# Mutating a minibinder against a hemerythrin-like protein

The target was a hemerythrin-like domain-containing protein from an Alphaproteobacteria bacterium.

Target sequence: MIDAEHAELVNILNDMTEGYRSKDIGHCKESWQLFCEKLEQHFDSEEKIMASFNYVKEEHNNCHQKILGQTLAVGRDCETLEDWRGCLYQIRDEILSQILRHDLHFAEHLIGIGYNEH

Starting binder: SEERRREILEVLESYANGFILDANLASNMVDDEEIRERYKEIYREHIEILERLKRKARERYSPEDAEPFIRILDRMLRAARRLLAQ

Computed backbone of the complex, before any changes:
Amino acid sequence: MIDAEHAELVNILNDMTEGYRSKDIGHCKESWQLFCEKLEQHFDSEEKIMASFNYVKEEHNNCHQKILGQTLAVGRDCETLEDWRGCLYQIRDEILSQILRHDLHFAEHLIGIGYNEH
Amino acid sequence: SEERRREILEVLESYANGFILDANLASNMVDDEEIRERYKEIYREHIEILERLKRKARERYSPEDAEPFIRILDRMLRAARRLLAQ
């Protein structure tokens, strides 16, 4: 489930990259829109899993909303091909890095609780 | 409980598979050197975190109980190191 969601997100970023290389602004925008949609779905799935292990922190959920907001903002004003190049870099560098780091923080929690949680 | 431990290992395995898929896809994605180098920097940071998680598992559990966690973390480390070697 989570691994399939990660693969999907990365494949969409590859589609964005292909759109940029093909000079297809419409495809870039389509890929960005799909990435935002799938990112929200991924965060929803993740929050359910985290809650089942008592990893429910408003700060963490607020970080998910912040990341979604950043992703939407990055692509909202893109008009030129160069704008979409910048969007692609920011998503790959900044946003994906935050997602991976949050995943490892949850992994740390899982190792910490083992089967003796509470 | 043993059932809870199994659930935790399953979830950790799923996250590990995602991490490995991301690293493999990143290594094949772009010929843009700037993007590739940024991905390598991300995975360098994560290697440090993964090594710390291995130490935490060894400190918290007996060698036998830590082994499933260590195995999963080592799979993730191998994928990240392969990416950096490219």

All structures and outcomes here were computational predictions, and none was tested in the lab.

## Helix 1 and the target's N-terminal helix

Round 1 made Leu25→Arg in the binder, replacing a leucine that rested against target Val10. The modelled interface deteriorated, and leucine stayed. Arginine still touched Val10 and hydrogen-bonded to target Asn11, but that bond may not have repaid the cost of placing a charge against a nonpolar side chain.

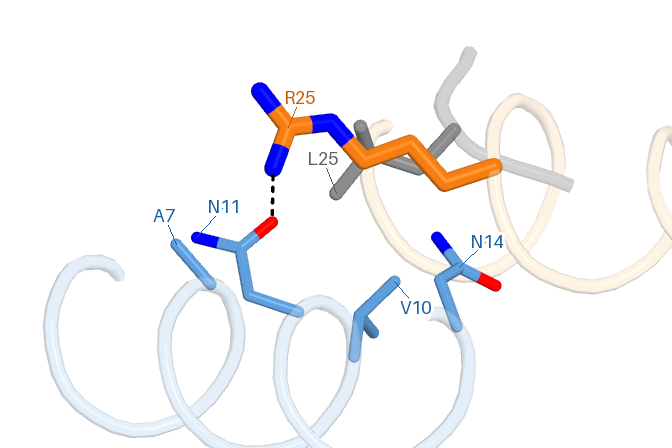
Leu25→Arg, with the old side chain in gray, the new one in orange, and target Ala7, Val10, Asn11 and Asn14 in blue. In every panel, a dashed line is a polar contact in that particular model; some don't hold up in repeat predictions, and the text doesn't count them.

Ser14→Glu changed a serine that grazed target Met1, Ile2 and Asp3. Predicted binding held steady, and the mutation was set aside. Glutamate hydrogen-bonded to the backbone of Met1 and Ile2, a gain perhaps cancelled by repulsion from Asp3.

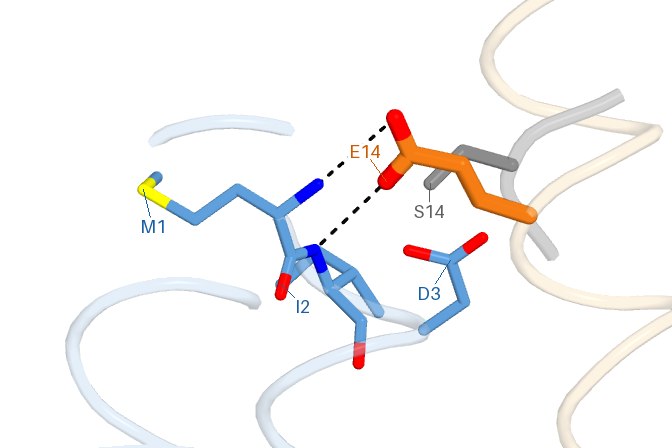
Ser14→Glu beside target Met1, Ile2 and Asp3.

Asn17→Gln lengthened a side chain that lay against target Asp3 and hydrogen-bonded to it. This gave a poorer predicted binder and was dropped. Glutamine lost the bond and hardly touched Asp3, suggesting that the extra methylene misplaced the amide.

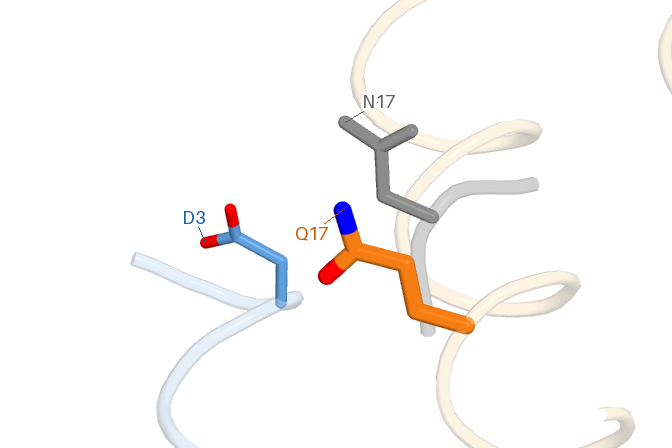
Asn17→Gln next to target Asp3.

Gly18→Lys added a side chain where glycine had only skimmed target Asp3 and His6. The variant was predicted to bind more tightly and became the current lead. Lysine ran along target Ile2, Asp3 and His6, hydrogen-bonded to His42, and formed salt bridges with Glu46 and Asp103. Its long, flexible chain probably filled empty space while delivering a positive charge to that acidic pair.

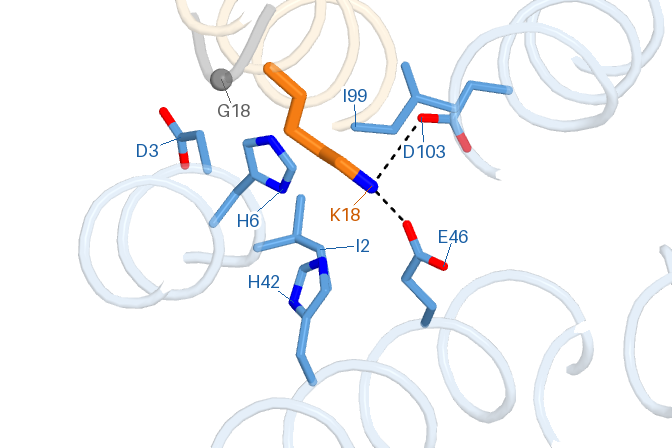
Gly18→Lys among target Ile2, Asp3, His6, His42, Glu46 and Asp103.

## The Phe53 patch and the interface edges

Glu7→Arg reversed the charge of a binder residue in faint contact with target Phe53. The calculation showed no real preference, so glutamate remained. Arginine leaned on the ring more fully but found no salt bridge, which may explain why charge mattered little.

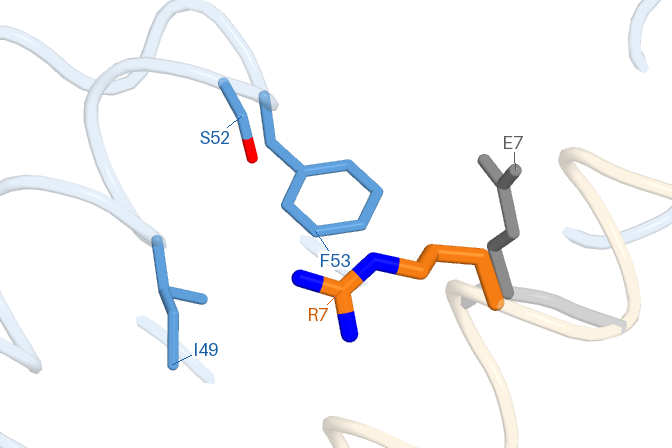
Glu7→Arg near target Ile49, Ser52 and Phe53.

In the loop after binder helix 1, Asp31→Glu extended an acid that paired with target Arg21 and Arg92. The modelled interface was about as good as before, and the current lead stood. Glutamate bridged only to Arg21, so this position's link to Arg92 seemed dispensable.

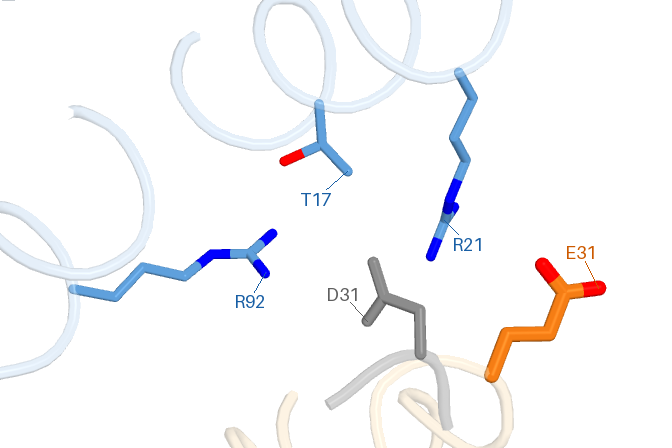
Asp31→Glu with target Thr17, Arg21 and Arg92.

Arg5→Val replaced an arginine that brushed target Tyr115. Predicted binding was essentially unchanged, and valine was not adopted. It touched Glu117 and His118 at the target's C-terminus, a stretch that may be too mobile to offer much grip.

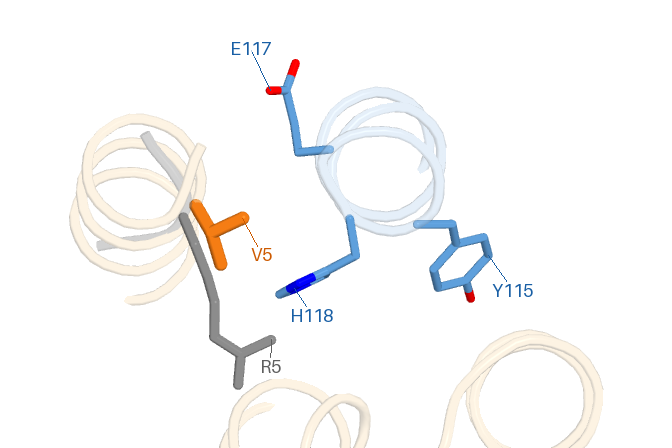
Arg5→Val beside target Tyr115, Glu117 and His118.

Tyr61→Met altered a binder loop residue that contacted target Gly114 and Tyr115 and hydrogen-bonded to the Gly114 backbone. The calculation rated the two alike, leaving tyrosine in place. Methionine gave up the bond and lay against target Tyr115 and His118, apparently an even trade.

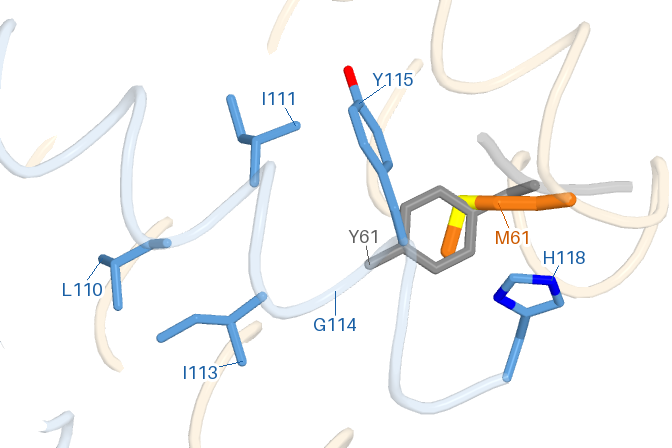
Tyr61→Met near target Ile111, Gly114, Tyr115 and His118.

Val11→Gly removed a side chain nestled among target Ile49, Phe53 and Leu110. It was predicted to impair binding and was discarded. Only a faint contact with Leu110 survived. Glycine likely left a hole against this hydrophobic patch, and it also tends to destabilize helices.

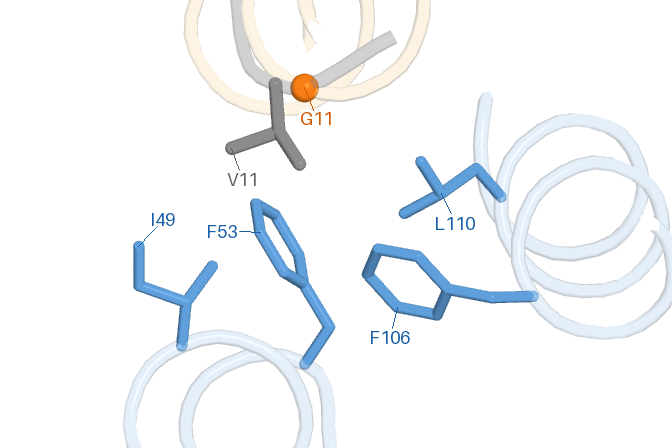
Val11→Gly facing target Ile49, Phe53, Phe106 and Leu110.

Asp65→Ala trimmed a helix 3 residue that just reached target Tyr115. With no clear shift in predicted binding, aspartate was retained. Alanine had no consistent target contact, implying that the original one contributed little.

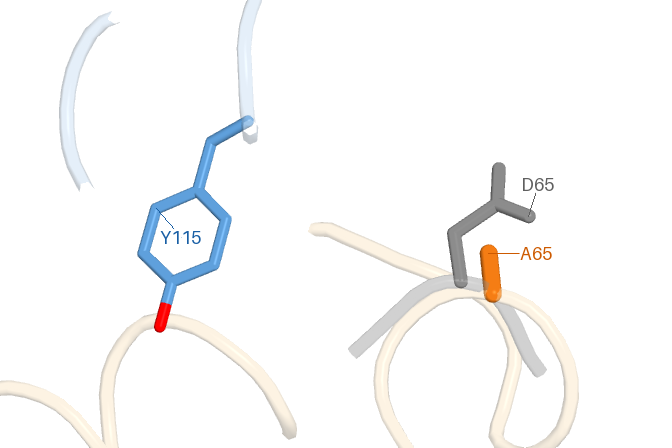
Asp65→Ala near target Tyr115.

## Along the target's C-terminal helix

On binder helix 2, Tyr39→Glu replaced a tyrosine hydrogen-bonded to the backbone of target Arg92. The modelled interface improved, and Glu39 joined Lys18 in the current lead. The carboxylate formed a salt bridge with Arg92, an attraction that probably outweighed repulsion from nearby target Asp93. Binder Asp32 also gained a salt bridge with target Arg85, which may have helped.

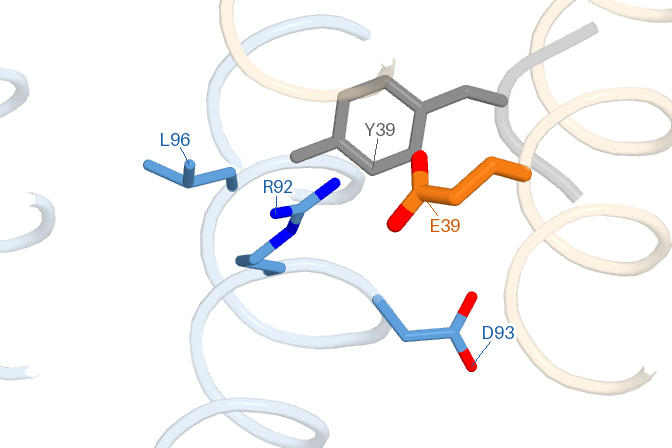
Tyr39→Glu with target Arg92, Asp93 and Leu96.

Leu53→Ile reshaped a side chain lying against target Glu108 and Ile111. The result was a computed tie, so leucine stayed. Isoleucine kept only the Glu108 contact, but binder Leu12 now reached Ile111 and perhaps compensated.

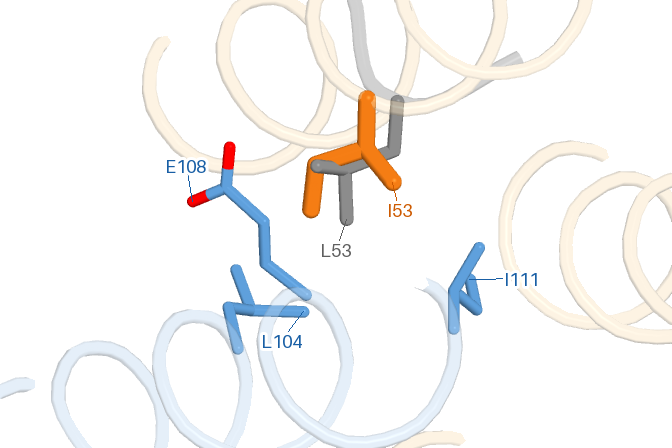
Leu53→Ile beside target Leu104, Glu108 and Ile111.

Tyr43→Phe took the hydroxyl off a ring that had little contact with target Leu100. The calculation favored this mutation, and it was carried forward. Phenylalanine settled against target Leu96 and Leu100. Without a polar group needing water or a bonding partner, the ring could presumably sit more snugly on these leucines.

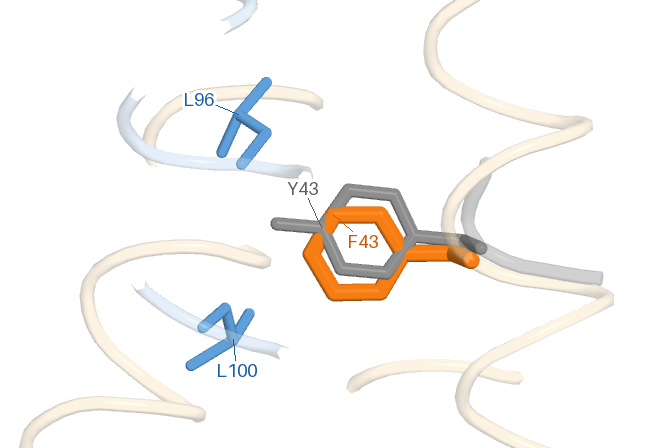
Tyr43→Phe facing target Leu96 and Leu100.

In helix 3, Leu73→Ile changed a binder residue that touched target Ile111. Predicted affinity scarcely moved, and the mutation was left out. Isoleucine made only glancing contact with Ile111, so close packing from this position appeared unnecessary.

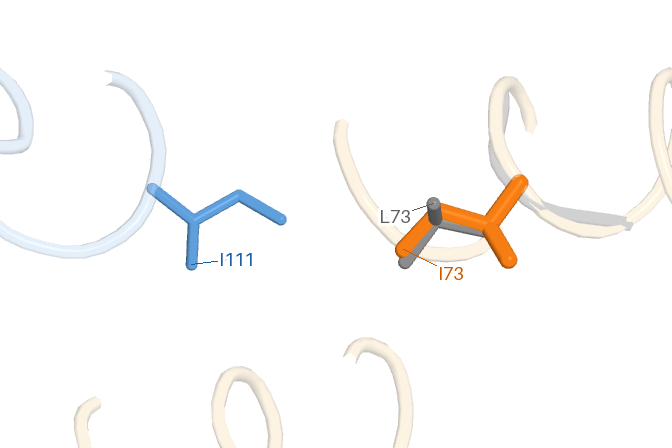
Leu73→Ile next to target Ile111.

Phe69→Tyr added a hydroxyl to another binder side chain resting on target Ile111. The modelled interface neither improved nor deteriorated, and phenylalanine remained. Tyrosine preserved the contact without hydrogen-bonding to the target, so its hydroxyl seemingly had nothing to add.

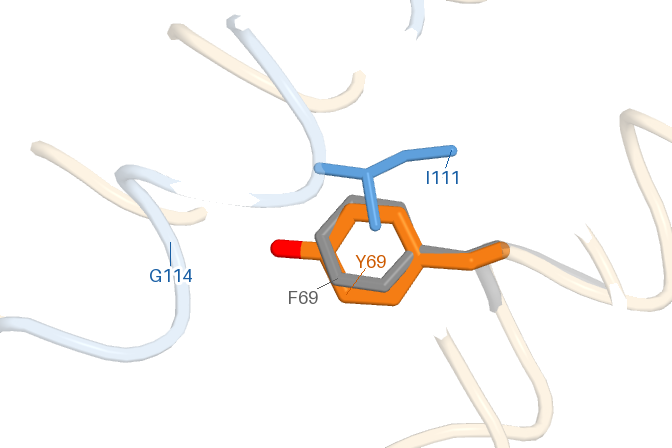
Phe69→Tyr near target Ile111 and Gly114.

Glu39→Lys reversed the charge of the binder residue that paired with target Arg92 and touched Leu96. The variant was predicted to bind far more weakly, and glutamate was kept. Lysine hydrogen-bonded to target Ser97 and the backbone of Arg92 and Asp93, but the salt bridge was gone, as were binder Leu25's contacts with Arg92. With the acid favored over both tyrosine and lysine, complementing Arg92 looked more important than collecting hydrogen bonds.

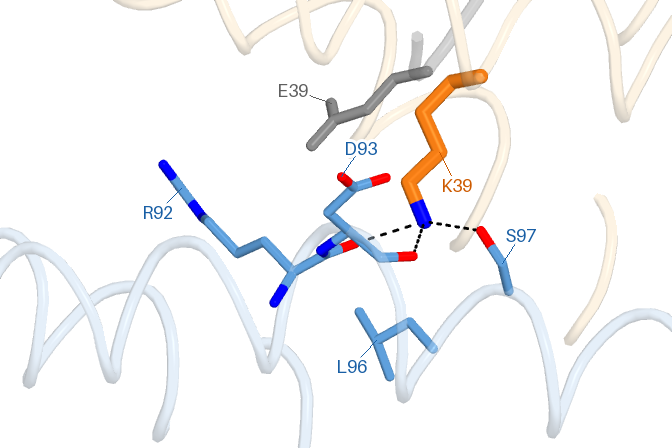
Glu39→Lys among target Arg92, Asp93, Leu96 and Ser97.

## Polar contacts from helices 1 and 2 and their connecting loop

Met29→Gln changed a binder loop residue whose backbone hydrogen-bonded to target Arg21. It made no appreciable difference to predicted binding and was not retained. Glutamine only grazed target Arg21 and Arg92, suggesting that the backbone bond carried little weight.

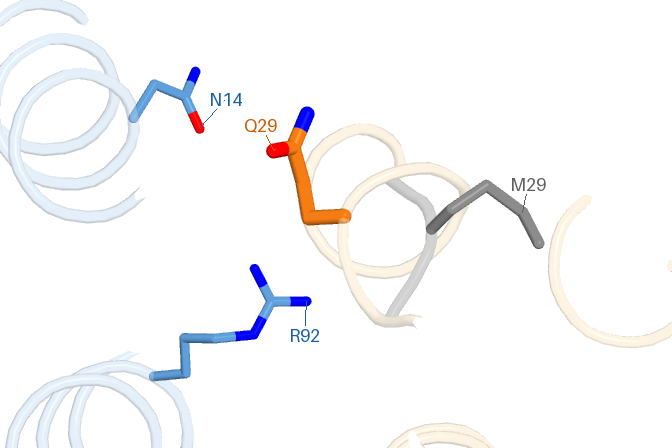
Met29→Gln with target Asn14 and Arg92.

Lys18→Ala shortened the side chain that stretched past target Ile2, Asp3 and His6 to His42, Glu46 and Asp103. The modelled interface deteriorated sharply, so the current lead kept its lysine. Alanine touched only His6. Neither it nor glycine could engage the acidic pair, supporting the idea that this site rewarded length and positive charge, although the two were not tested separately.

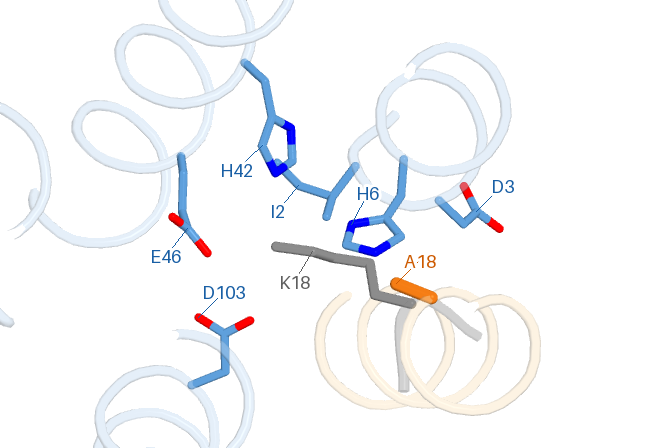
Lys18→Ala among target Ile2, Asp3, His6, His42, Glu46 and Asp103.

His46→Tyr enlarged a binder ring that contacted target Leu100, Arg101 and Leu104 and hydrogen-bonded to the Leu96 backbone. The two were comparable predicted binders, and histidine stayed. Tyrosine kept those interactions and added bonds to the backbone of target Ser97 and Arg101. Binder Ile42 and Leu50 lost hydrophobic contacts, however, possibly offsetting the gain.

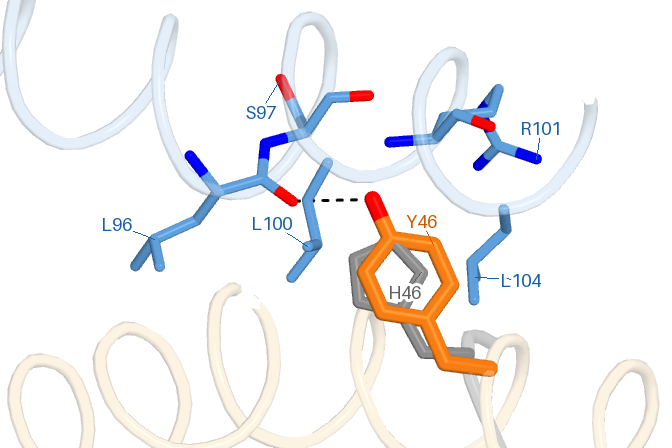
His46→Tyr beside target Leu96, Ser97, Leu100, Arg101 and Leu104.

## The whole interface

The best design combined Gly18→Lys, Tyr39→Glu and Tyr43→Phe. It was a far better predicted binder than the starting design, and its interface was modelled with confidence.

Final binder: SEERRREILEVLESYANKFILDANLASNMVDDEEIREREKEIFREHIEILERLKRKARERYSPEDAEPFIRILDRMLRAARRLLAQ

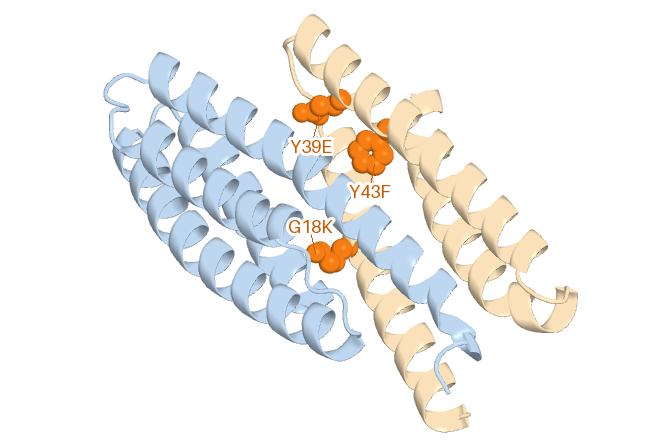
The final complex, with the target in pale blue, the binder in pale orange, and the side chains of binder Lys18, Glu39 and Phe43 as orange spheres.

The predictions favored a binder with two well-placed charges: a long, positive side chain at position 18 to reach target Glu46 and Asp103, and an acid at position 39 to pair with target Arg92. They also favored nonpolar side chains on the target's hydrophobic patches, with Phe43 on target Leu96 and Leu100, Val11 on target Phe53 and Leu110, and Leu25 on target Val10. At binder position 17, the short amide of asparagine suited target Asp3.

The changes to avoid, by these calculations, were above all a tiny side chain at binder position 18 or lysine at 39, followed by glycine at 11, arginine at 25, a longer amide at 17 and a ring hydroxyl at 43. The substitutions tried in the binder's loops, in helix 3 and near its N-terminus were tolerated but brought no predicted gain. Extra hydrogen bonds alone were a poor guide, and the modelled interface responded more to matched charges and snug hydrophobic contact.